# Substitutions in a nanobody against an AMP-binding enzyme

The binder covers a stretch of β-strands and neighbouring loops on an AMP-binding enzyme from Enterobacterales, a surface that mixes charged side chains with hydrophobic ones. All structures and binding effects described here are computed predictions, not measurements.

Target, possibly a single domain of the enzyme: EAGEIEARLLQCHGVQGAVVIAREDSPGDTRLVAYLCARPEAELHPAALRQQLAGYLADYMIPSAFVTLDALPLTPNGKLDRQA

Starting nanobody (VHH): QVQLQESGGGLVQPGGSLRLSCAASGLTSNILESSWYRQAPGKERELVATTYAGDSVTQYADSVKGRFTISRDNAKNTVSLQMNSLKPEDTAVYYCNLIKLSGGGAEEYWGQGTQVTVSS

The two are predicted to dock like this:
């Protein structure tokens, strides 16, 4: 689920790291949020990322929000670094 | 561990304003998002507002758009909710919520809640 979405995001151009979190707004009402950091000098475009994910994932697996952060505590292969 | 402490709740007349504040202490690095939820008597808890890490991205429940404003002060590790044009249906316990990244992935923290009562 979240790991599959993260793996697909890491294959998108310019994505250095990705963490996907499910949030429950109220019981039964869940949204997915993708937290991303970009490779140096890259710009991330949510519409393009969403379109790329739509080629591989069912609609309900596509994040409703994409948040670009300056950094994530990641290992060199883009996975979460537990040093945080 | 992160500890969350809400303040600013109270009794207010319809049309009035309150400002809620949530102070975070402890290991507060790598915060992804901060939110306010509320739960009225006999109802399920619902999201009121979220502010995401990074540039000023916010989200509001439809019922509070235009009346409530969430903001964050990273220097003080606080998140606030300015509530204007309050209505009786805003009566609820308001809870601060925080998501951070840590060794096990995303961790969720809740405050104890602060009562907001809107009544004549």
């Amino acid at each position: 689920e979240a790991g599959e979405i993260e793996a697909r995001l890491l294959q998108c151009h310019g994505v250095q790291g990705a963490v996907v979190i499910a949030r429950e707004d109220s019981p039964g009402d869940t949204r997915l949020v993708a937290y991303l950091c970009a490779r140096p000098e890259a710009e991330l475009h949510p519409a393009a990322l969403r379109q790329q994910l739509a080629g591989y994932l069912a609609d309900y697996m596509i994040p409703s929000a994409f948040v670009t952060l300056d950094a994530l505590p990641l290992t060199p292969n883009g996975k979460l670094d537990r040093q945080a | 561990q992160v500890q969350l402490q809400e303040s600013g709740g109270g009794l207010v007349q319809p049309g009035g304003s309150l400002r809620l504040s949530c102070a975070a202490s402890g290991l507060t690095s790598n915060i992804l998002e901060s939110s306010w939820y509320r739960q009225a008597p006999g109802k399920e808890r619902e999201l009121v507002a979220t502010t995401y890490a990074g540039d000023s991205v916010t989200q509001y429940a439809d019922s509070v758009k235009g009346r409530f404003t969430i903001s964050r002060d990273n220097a003080k590790n606080t998140v606030s909710l300015q509530m204007n044009s309050l209505k009786p249906e805003d009566t609820a316990v308001y809870y601060c919520n925080l998501i951070k990244l840590s060794g096990g992935g995303a961790e969720e923290y809740w405050g104890q809640g602060t009562q907001v009562t809107v009544s004549s």

Numbering runs sequentially along each chain, without an antibody scheme. At the start, binder E33, Y37, N97, I99 and E108 surround target R23, while binder T50, Y52 and Q59 meet target R31. Binder framework residues E44 and L47 rest against target P27 and D25, respectively. Every substitution is in the binder, and each trial is compared with the working design, the best so far.

## Trial 1: L32M, S102N, G105P

With L32M, S102N and G105P, predicted binding is about the same. In CDR1, methionine keeps leucine's contact with target Y35 and trades target I21 for L69, apparently an even hydrophobic exchange. The two CDR3 positions only graze the target before and after. The starting sequence remains the working design.

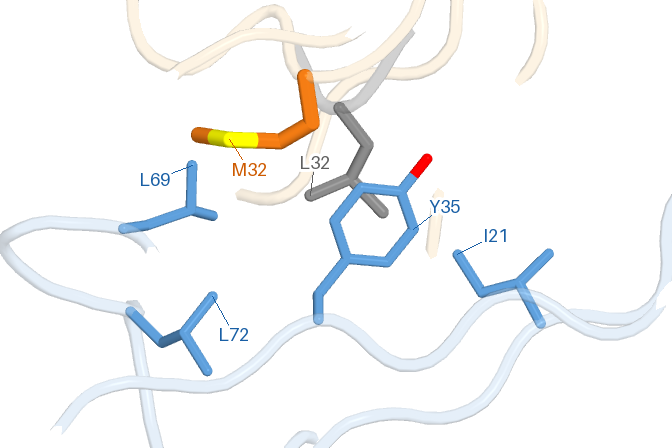
L32M near target I21, Y35 and L69, with the old side chain gray, the new one orange and target residues blue. Each close-up shows one of several predicted models, with close polar atoms joined by dashes; some don't hold up in repeat predictions, and the text doesn't count them.

## Trial 2: N30D, Y52I, G104A

N30D, Y52I and G104A are predicted to destabilize the complex severely, and no reliable pose emerges. Binder N30 and G104 are peripheral, but Y52 in CDR2 hydrogen-bonds to target R31 and packs against V33, Y35 and V67. Isoleucine has neither ring nor hydroxyl, making it the likeliest cause, though it is not tested alone.

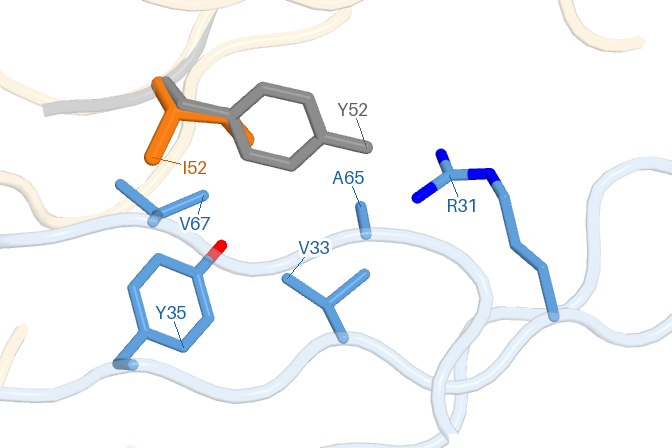
Y52I overlaid on the earlier design's pose, beside target R31, V33, Y35 and V67.

## Trial 3: T50E, G103E

T50E with G103E is inferior by the score. Binder E50 replaces threonine's hydrogen bond to target R31 with salt bridges to R23 and R31, and binder E103 settles against target R82. These contacts look favorable and do not explain the decline, though removing water from added charges may carry a cost.

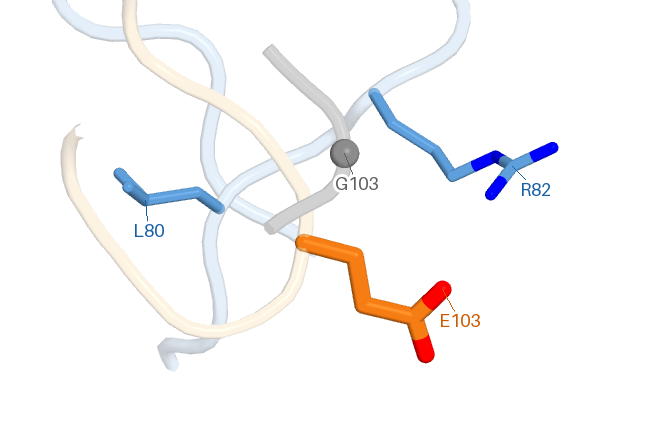
G103E beside target L80 and R82.

## Trial 4: V57L, I99F, A106P

Together, V57L, I99F and A106P are predicted to boost binding, and all three enter the working design. In CDR3, I99 lies against target R23, whereas phenylalanine covers both R23 and I21. Binder P106 gives up alanine's contact with target I21, and L57 in CDR2 merely brushes target A65. Binder E33 adds a salt bridge to target R31, while binder Y37 loses its hydrogen bond to target R23. The broader aromatic surface plausibly helps, but proline could also stiffen the loop.

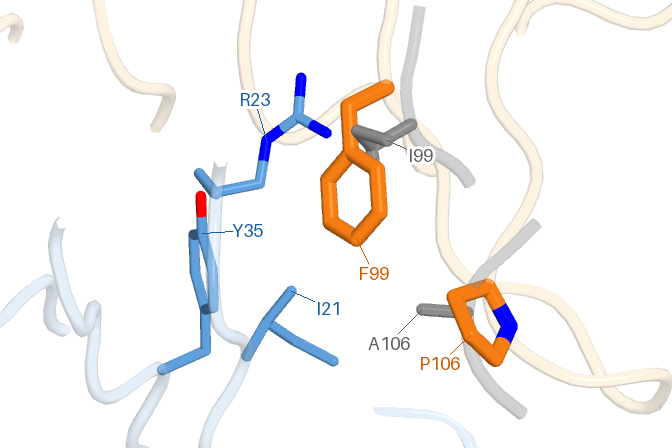
I99F and A106P with target I21, R23 and Y35.

## Trial 5: E33F, Y52M

After E33F and Y52M, predicted binding is far weaker, and the binder cannot be placed with confidence. Binder E33 forms salt bridges with target R23 and R31 and a hydrogen bond with Y35, none of which phenylalanine can supply. Methionine also removes the Y52 hydroxyl, so target R31 probably loses two partners at once.

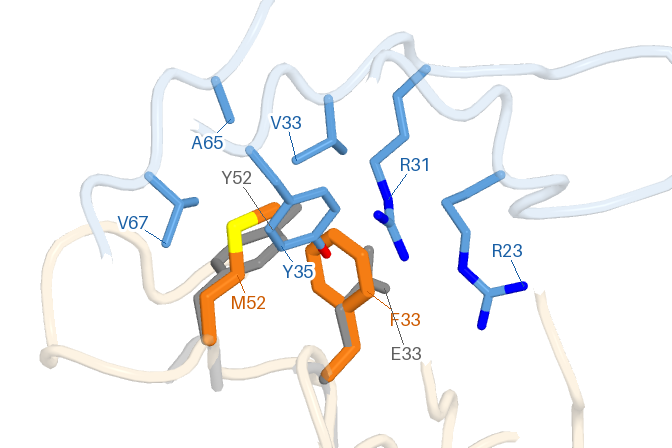
E33F and Y52M overlaid on the earlier design's pose, near target R23, R31 and Y35.

## Trial 6: Y52E, G103R

The pair Y52E and G103R is predicted to diminish binding. Binder E52 still reaches target Y35 and V67, but loses V33 and the hydrogen bond to R31. A carboxylate is probably a poor replacement for a ring on this hydrophobic patch. Binder R103 only skims target R82, and glycine's backbone hydrogen bond with target A84 disappears.

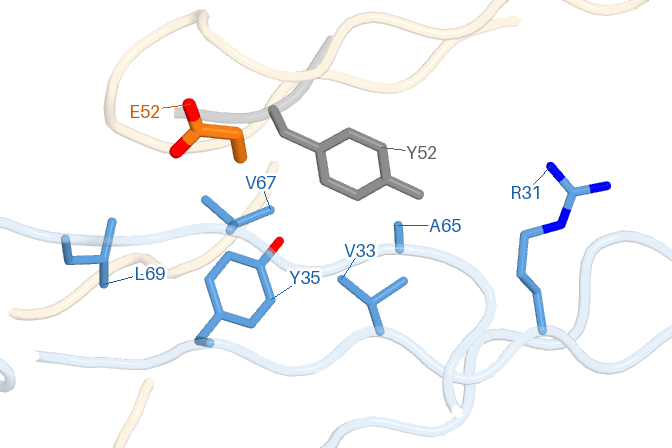
Y52E among target R31, V33, Y35 and V67.

## Trial 7: L32F, T50Y, G103R

The variant with L32F, T50Y and G103R is far inferior by the score and yields no dependable pose. In the working design, L32 sits against target Y35 and L69, T50 hydrogen-bonds to target R31, and G103 bonds to the backbone of target A84. All three replacements are larger, so crowding is possible, but the cause cannot be located.

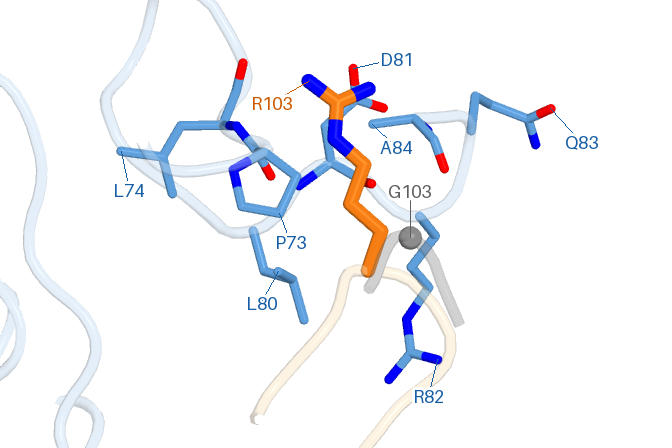
G103R overlaid on the earlier design's pose, near target P73, D81, R82 and A84.

## Trial 8: Y52M, D55L, G104D

Predicted binding is weaker with Y52M, D55L and G104D. Binder M52 keeps target V33 and V67 but loses Y35 and R31, and binder T50 also loses its hydrogen bond to that arginine. Positions 55 and 104 go from marginal contact to nothing steady. The result suggests that hydrophobicity alone cannot replace tyrosine at position 52.

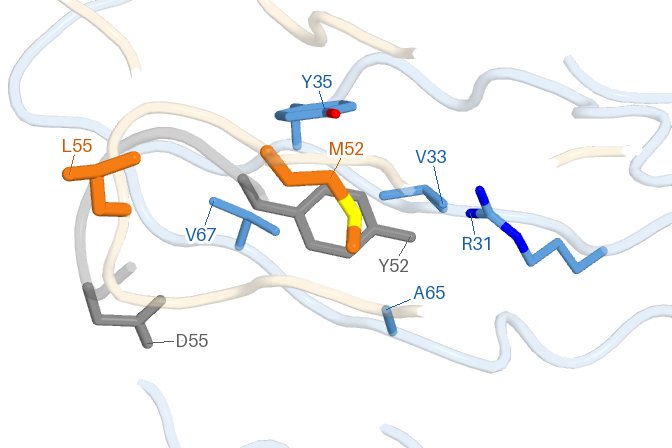
Y52M and D55L with target R31, V33, Y35 and V67.

## Trial 9: L32Y, F99Q, G103R

Combining L32Y, F99Q and G103R is predicted to destabilize the complex greatly. Binder Y32 retains leucine's contacts, and R103 swaps the backbone bond with target A84 for one with D81 while packing against P73. The clearest loss is at position 99, where glutamine leaves target I21 and hardly reaches R23. A flexible polar side chain seems unable to do the ring's job.

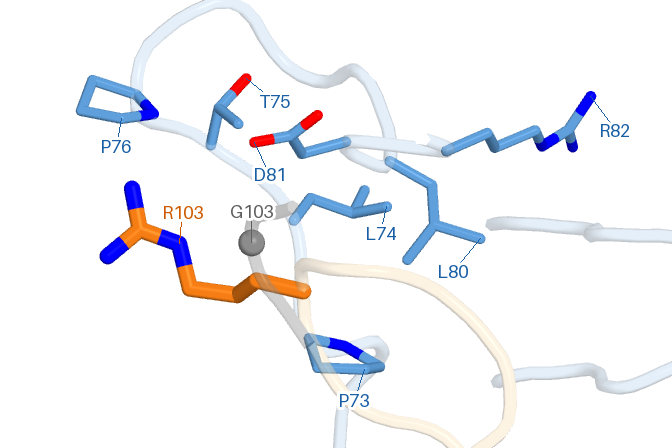
G103R beside target P73, D81 and R82.

## Trial 10: N97F, G103R

N97F and G103R are predicted to stabilize the complex, and both join the working design. In CDR3, F97 replaces asparagine's hydrogen bond to target R23 with packing, which suits arginine's flat, charged head and aliphatic stem. Binder R103 exchanges the backbone bond with target A84 for contact with P73. Binder L101 also reaches target P73, and binder P106 now lies on target I21 and L80. Neither substitution is isolated, but G103R is evidently compatible with a gain, so its earlier partners may explain those losses.

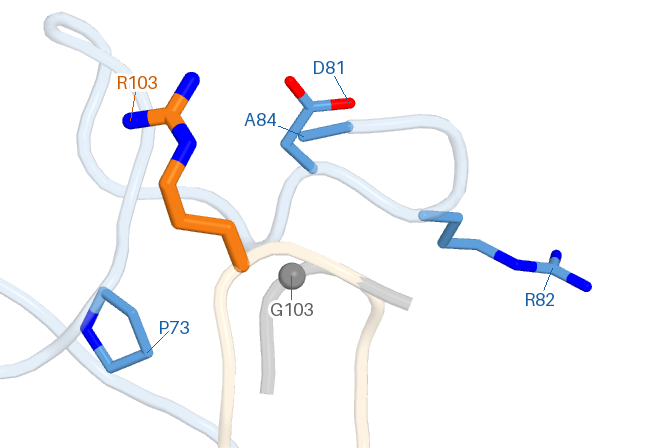
G103R with target P73, D81, R82 and A84.

## Trial 11: K100S, E108D

K100S and E108D leave predicted binding essentially unchanged and are not carried forward. Position 100 has no lasting target contact with either side chain. The shorter aspartate at 108 preserves the salt bridge with target R23, suggesting that either acid serves.

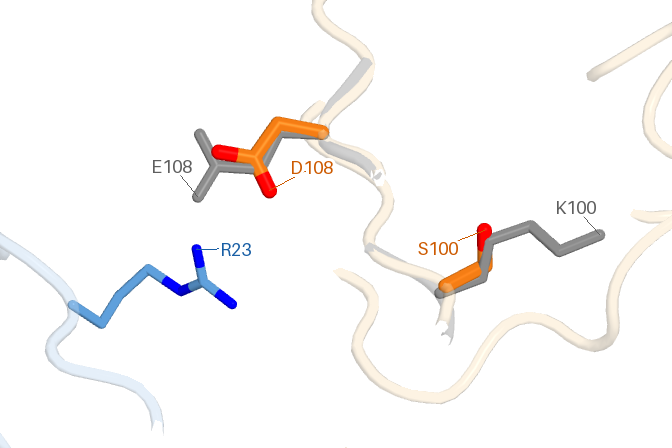
E108D and K100S shown with target R23.

## Trial 12: G54P, D55K, S102L

By the score, the combination of G54P, D55K and S102L is inferior. Positions 54 and 102 remain marginal, and 55 stays off the target. Elsewhere, binder Y37 loses its hydrogen bond to the backbone of target E24, and binder P106 leaves target L80. Direct contacts explain little, although proline in place of glycine might strain the CDR2 turn.

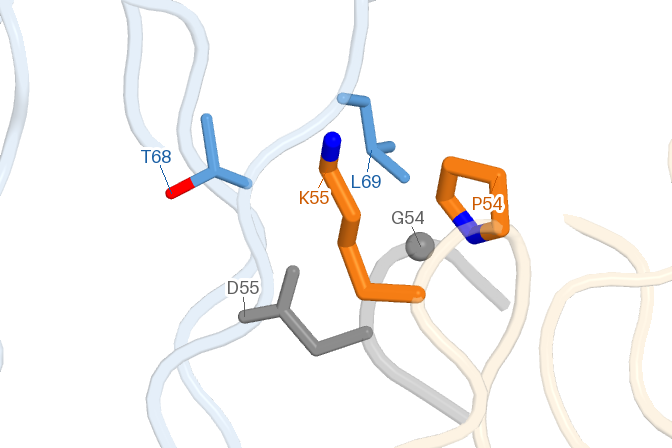
G54P and D55K near target T68 and L69.

## Trial 13: K100S, S102L, E108D

With K100S, S102L and E108D, predicted binding holds about level, and the working design stays as it is. Binder D108 again pairs with target R23, while L102 only brushes target P73. Relative to trial 11 this adds just S102L, which therefore looks neutral and shifts suspicion in trial 12 toward CDR2. Binder Y37 again loses its bond to target E24, and binder P106 leaves target I21 and L80, so these contacts seem dispensable here.

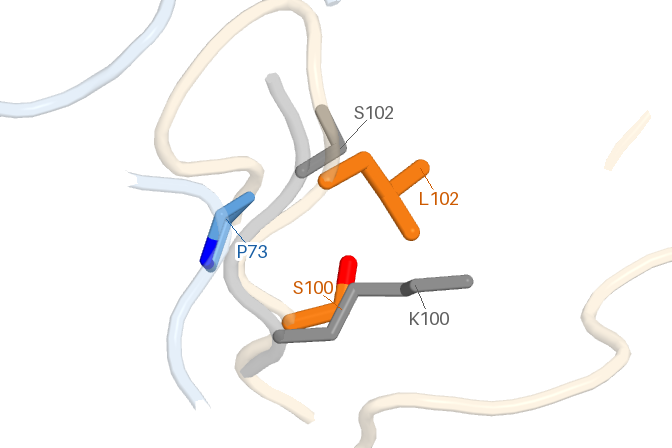
S102L and K100S shown with target P73.

## Trial 14: F99L, P106V

F99L plus P106V is predicted to diminish binding. Binder F99 now spans target I21, R23 and Y35, but leucine keeps only R23. Valine at 106 holds target I21 and loses L80. Reduced hydrophobic coverage is a reasonable explanation, though the two effects cannot be separated.

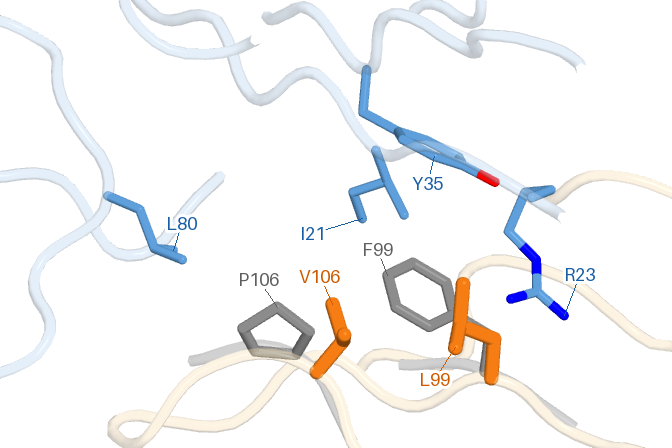
F99L and P106V with target I21, R23, Y35 and L80.

## Trial 15: F97N, P106L

Restoring asparagine with F97N, alongside P106L, makes predicted binding weaker. Binder N97 regains its hydrogen bond to target R23, and L106 keeps proline's contacts with target I21 and L80. However, binder Y52 and F99 both lose target Y35. This fits a preference for the ring at 97, although losing proline's rigidity could contribute.

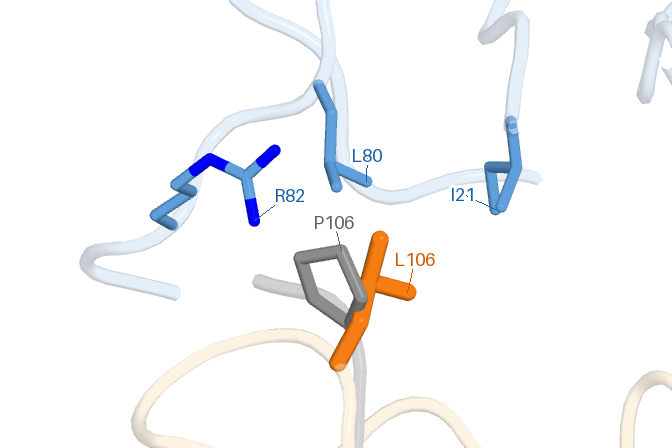
P106L beside target I21, L80 and R82.

## Trial 16: L101Y, G104A

L101Y and G104A are predicted to destabilize the complex. Tyrosine keeps leucine's contacts with target V19 and P73 and adds L80, while binder P106 loses target I21 and L80. Position 104 remains marginal. The larger ring or the loss of glycine's flexibility may shift CDR3 unfavorably.

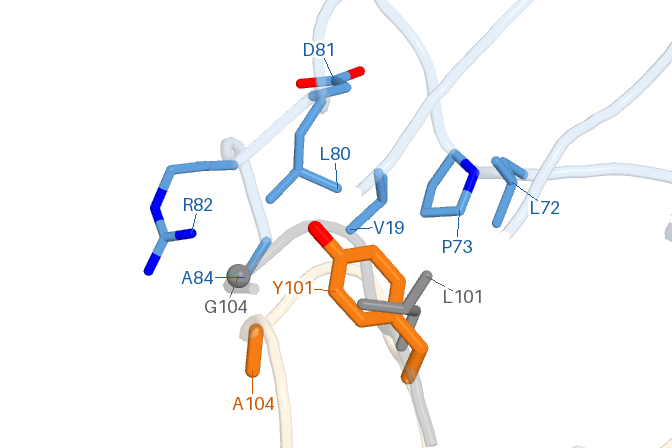
L101Y and G104A near target V19, P73, L80 and A84.

## Trial 17: F99M, L101Y, P106H

The set F99M, L101Y and P106H proves inferior by the score. Methionine reaches the same three target residues as F99, but binder Y101 loses target P73 and binder H106 loses target L80. Binder E33 also loses its salt bridge to target R31. A looser fit against the target loops may contribute, with no single substitution clearly responsible.

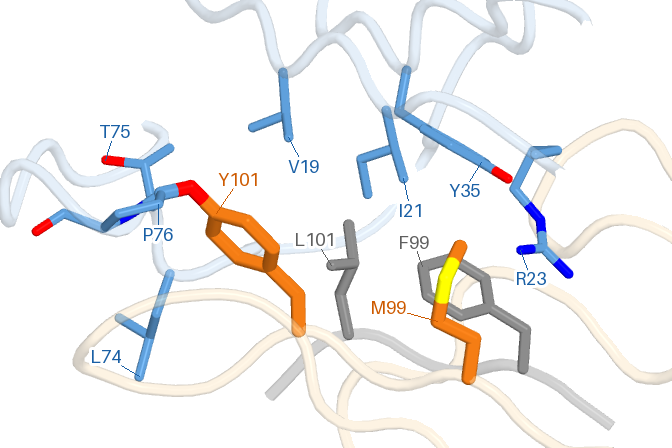
L101Y and F99M with target V19, I21, R23 and Y35.

## What this target wants from a binder

The best design overall comes from trial 10 and carries V57L, N97F, I99F, G103R and A106P. Its predicted binding is far stronger than that of the start, with moderate confidence in the modelled interface.

Final sequence: QVQLQESGGGLVQPGGSLRLSCAASGLTSNILESSWYRQAPGKERELVATTYAGDSLTQYADSVKGRFTISRDNAKNTVSLQMNSLKPEDTAVYYCFLFKLSRGGPEEYWGQGTQVTVSS

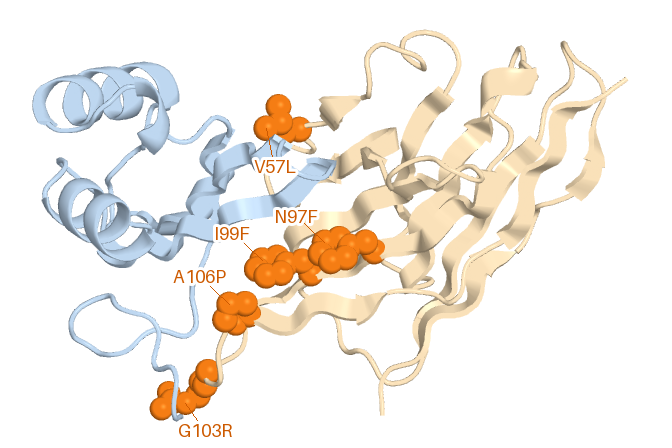
The whole final complex, with the target pale blue, the binder pale orange and side chains that differ from the start as orange spheres.

The predictions favor surrounding target R23 with both rings and acids: phenylalanine at binder positions 97 and 99, glutamate at 33, and either acid at 108. Binder E33 also links to target R31 and Y35. Tyrosine suits position 52, offering a hydroxyl to target R31 and a ring to V33, Y35, A65 and V67, while binder T50 and Q59 add hydrogen bonds to that arginine.

Around this core, the models favor leucine or methionine at 32 against target Y35 and L69, leucine at 101 against target V19 and P73, and proline at 106 near target I21 and L80. Arginine at 103 fits beside target P73. Binder Y37, E44 and L47 hold the target's E24 to P27 segment but are never varied, and positions 100 and 102 appear tolerant.

The predictions argue against replacing binder E33, Y52, F99 or P106, enlarging position 50, or placing rings at 32 or 101. Because substitutions are tested in groups, these preferences are inferences, and extra contacts alone do not guarantee stronger predicted binding.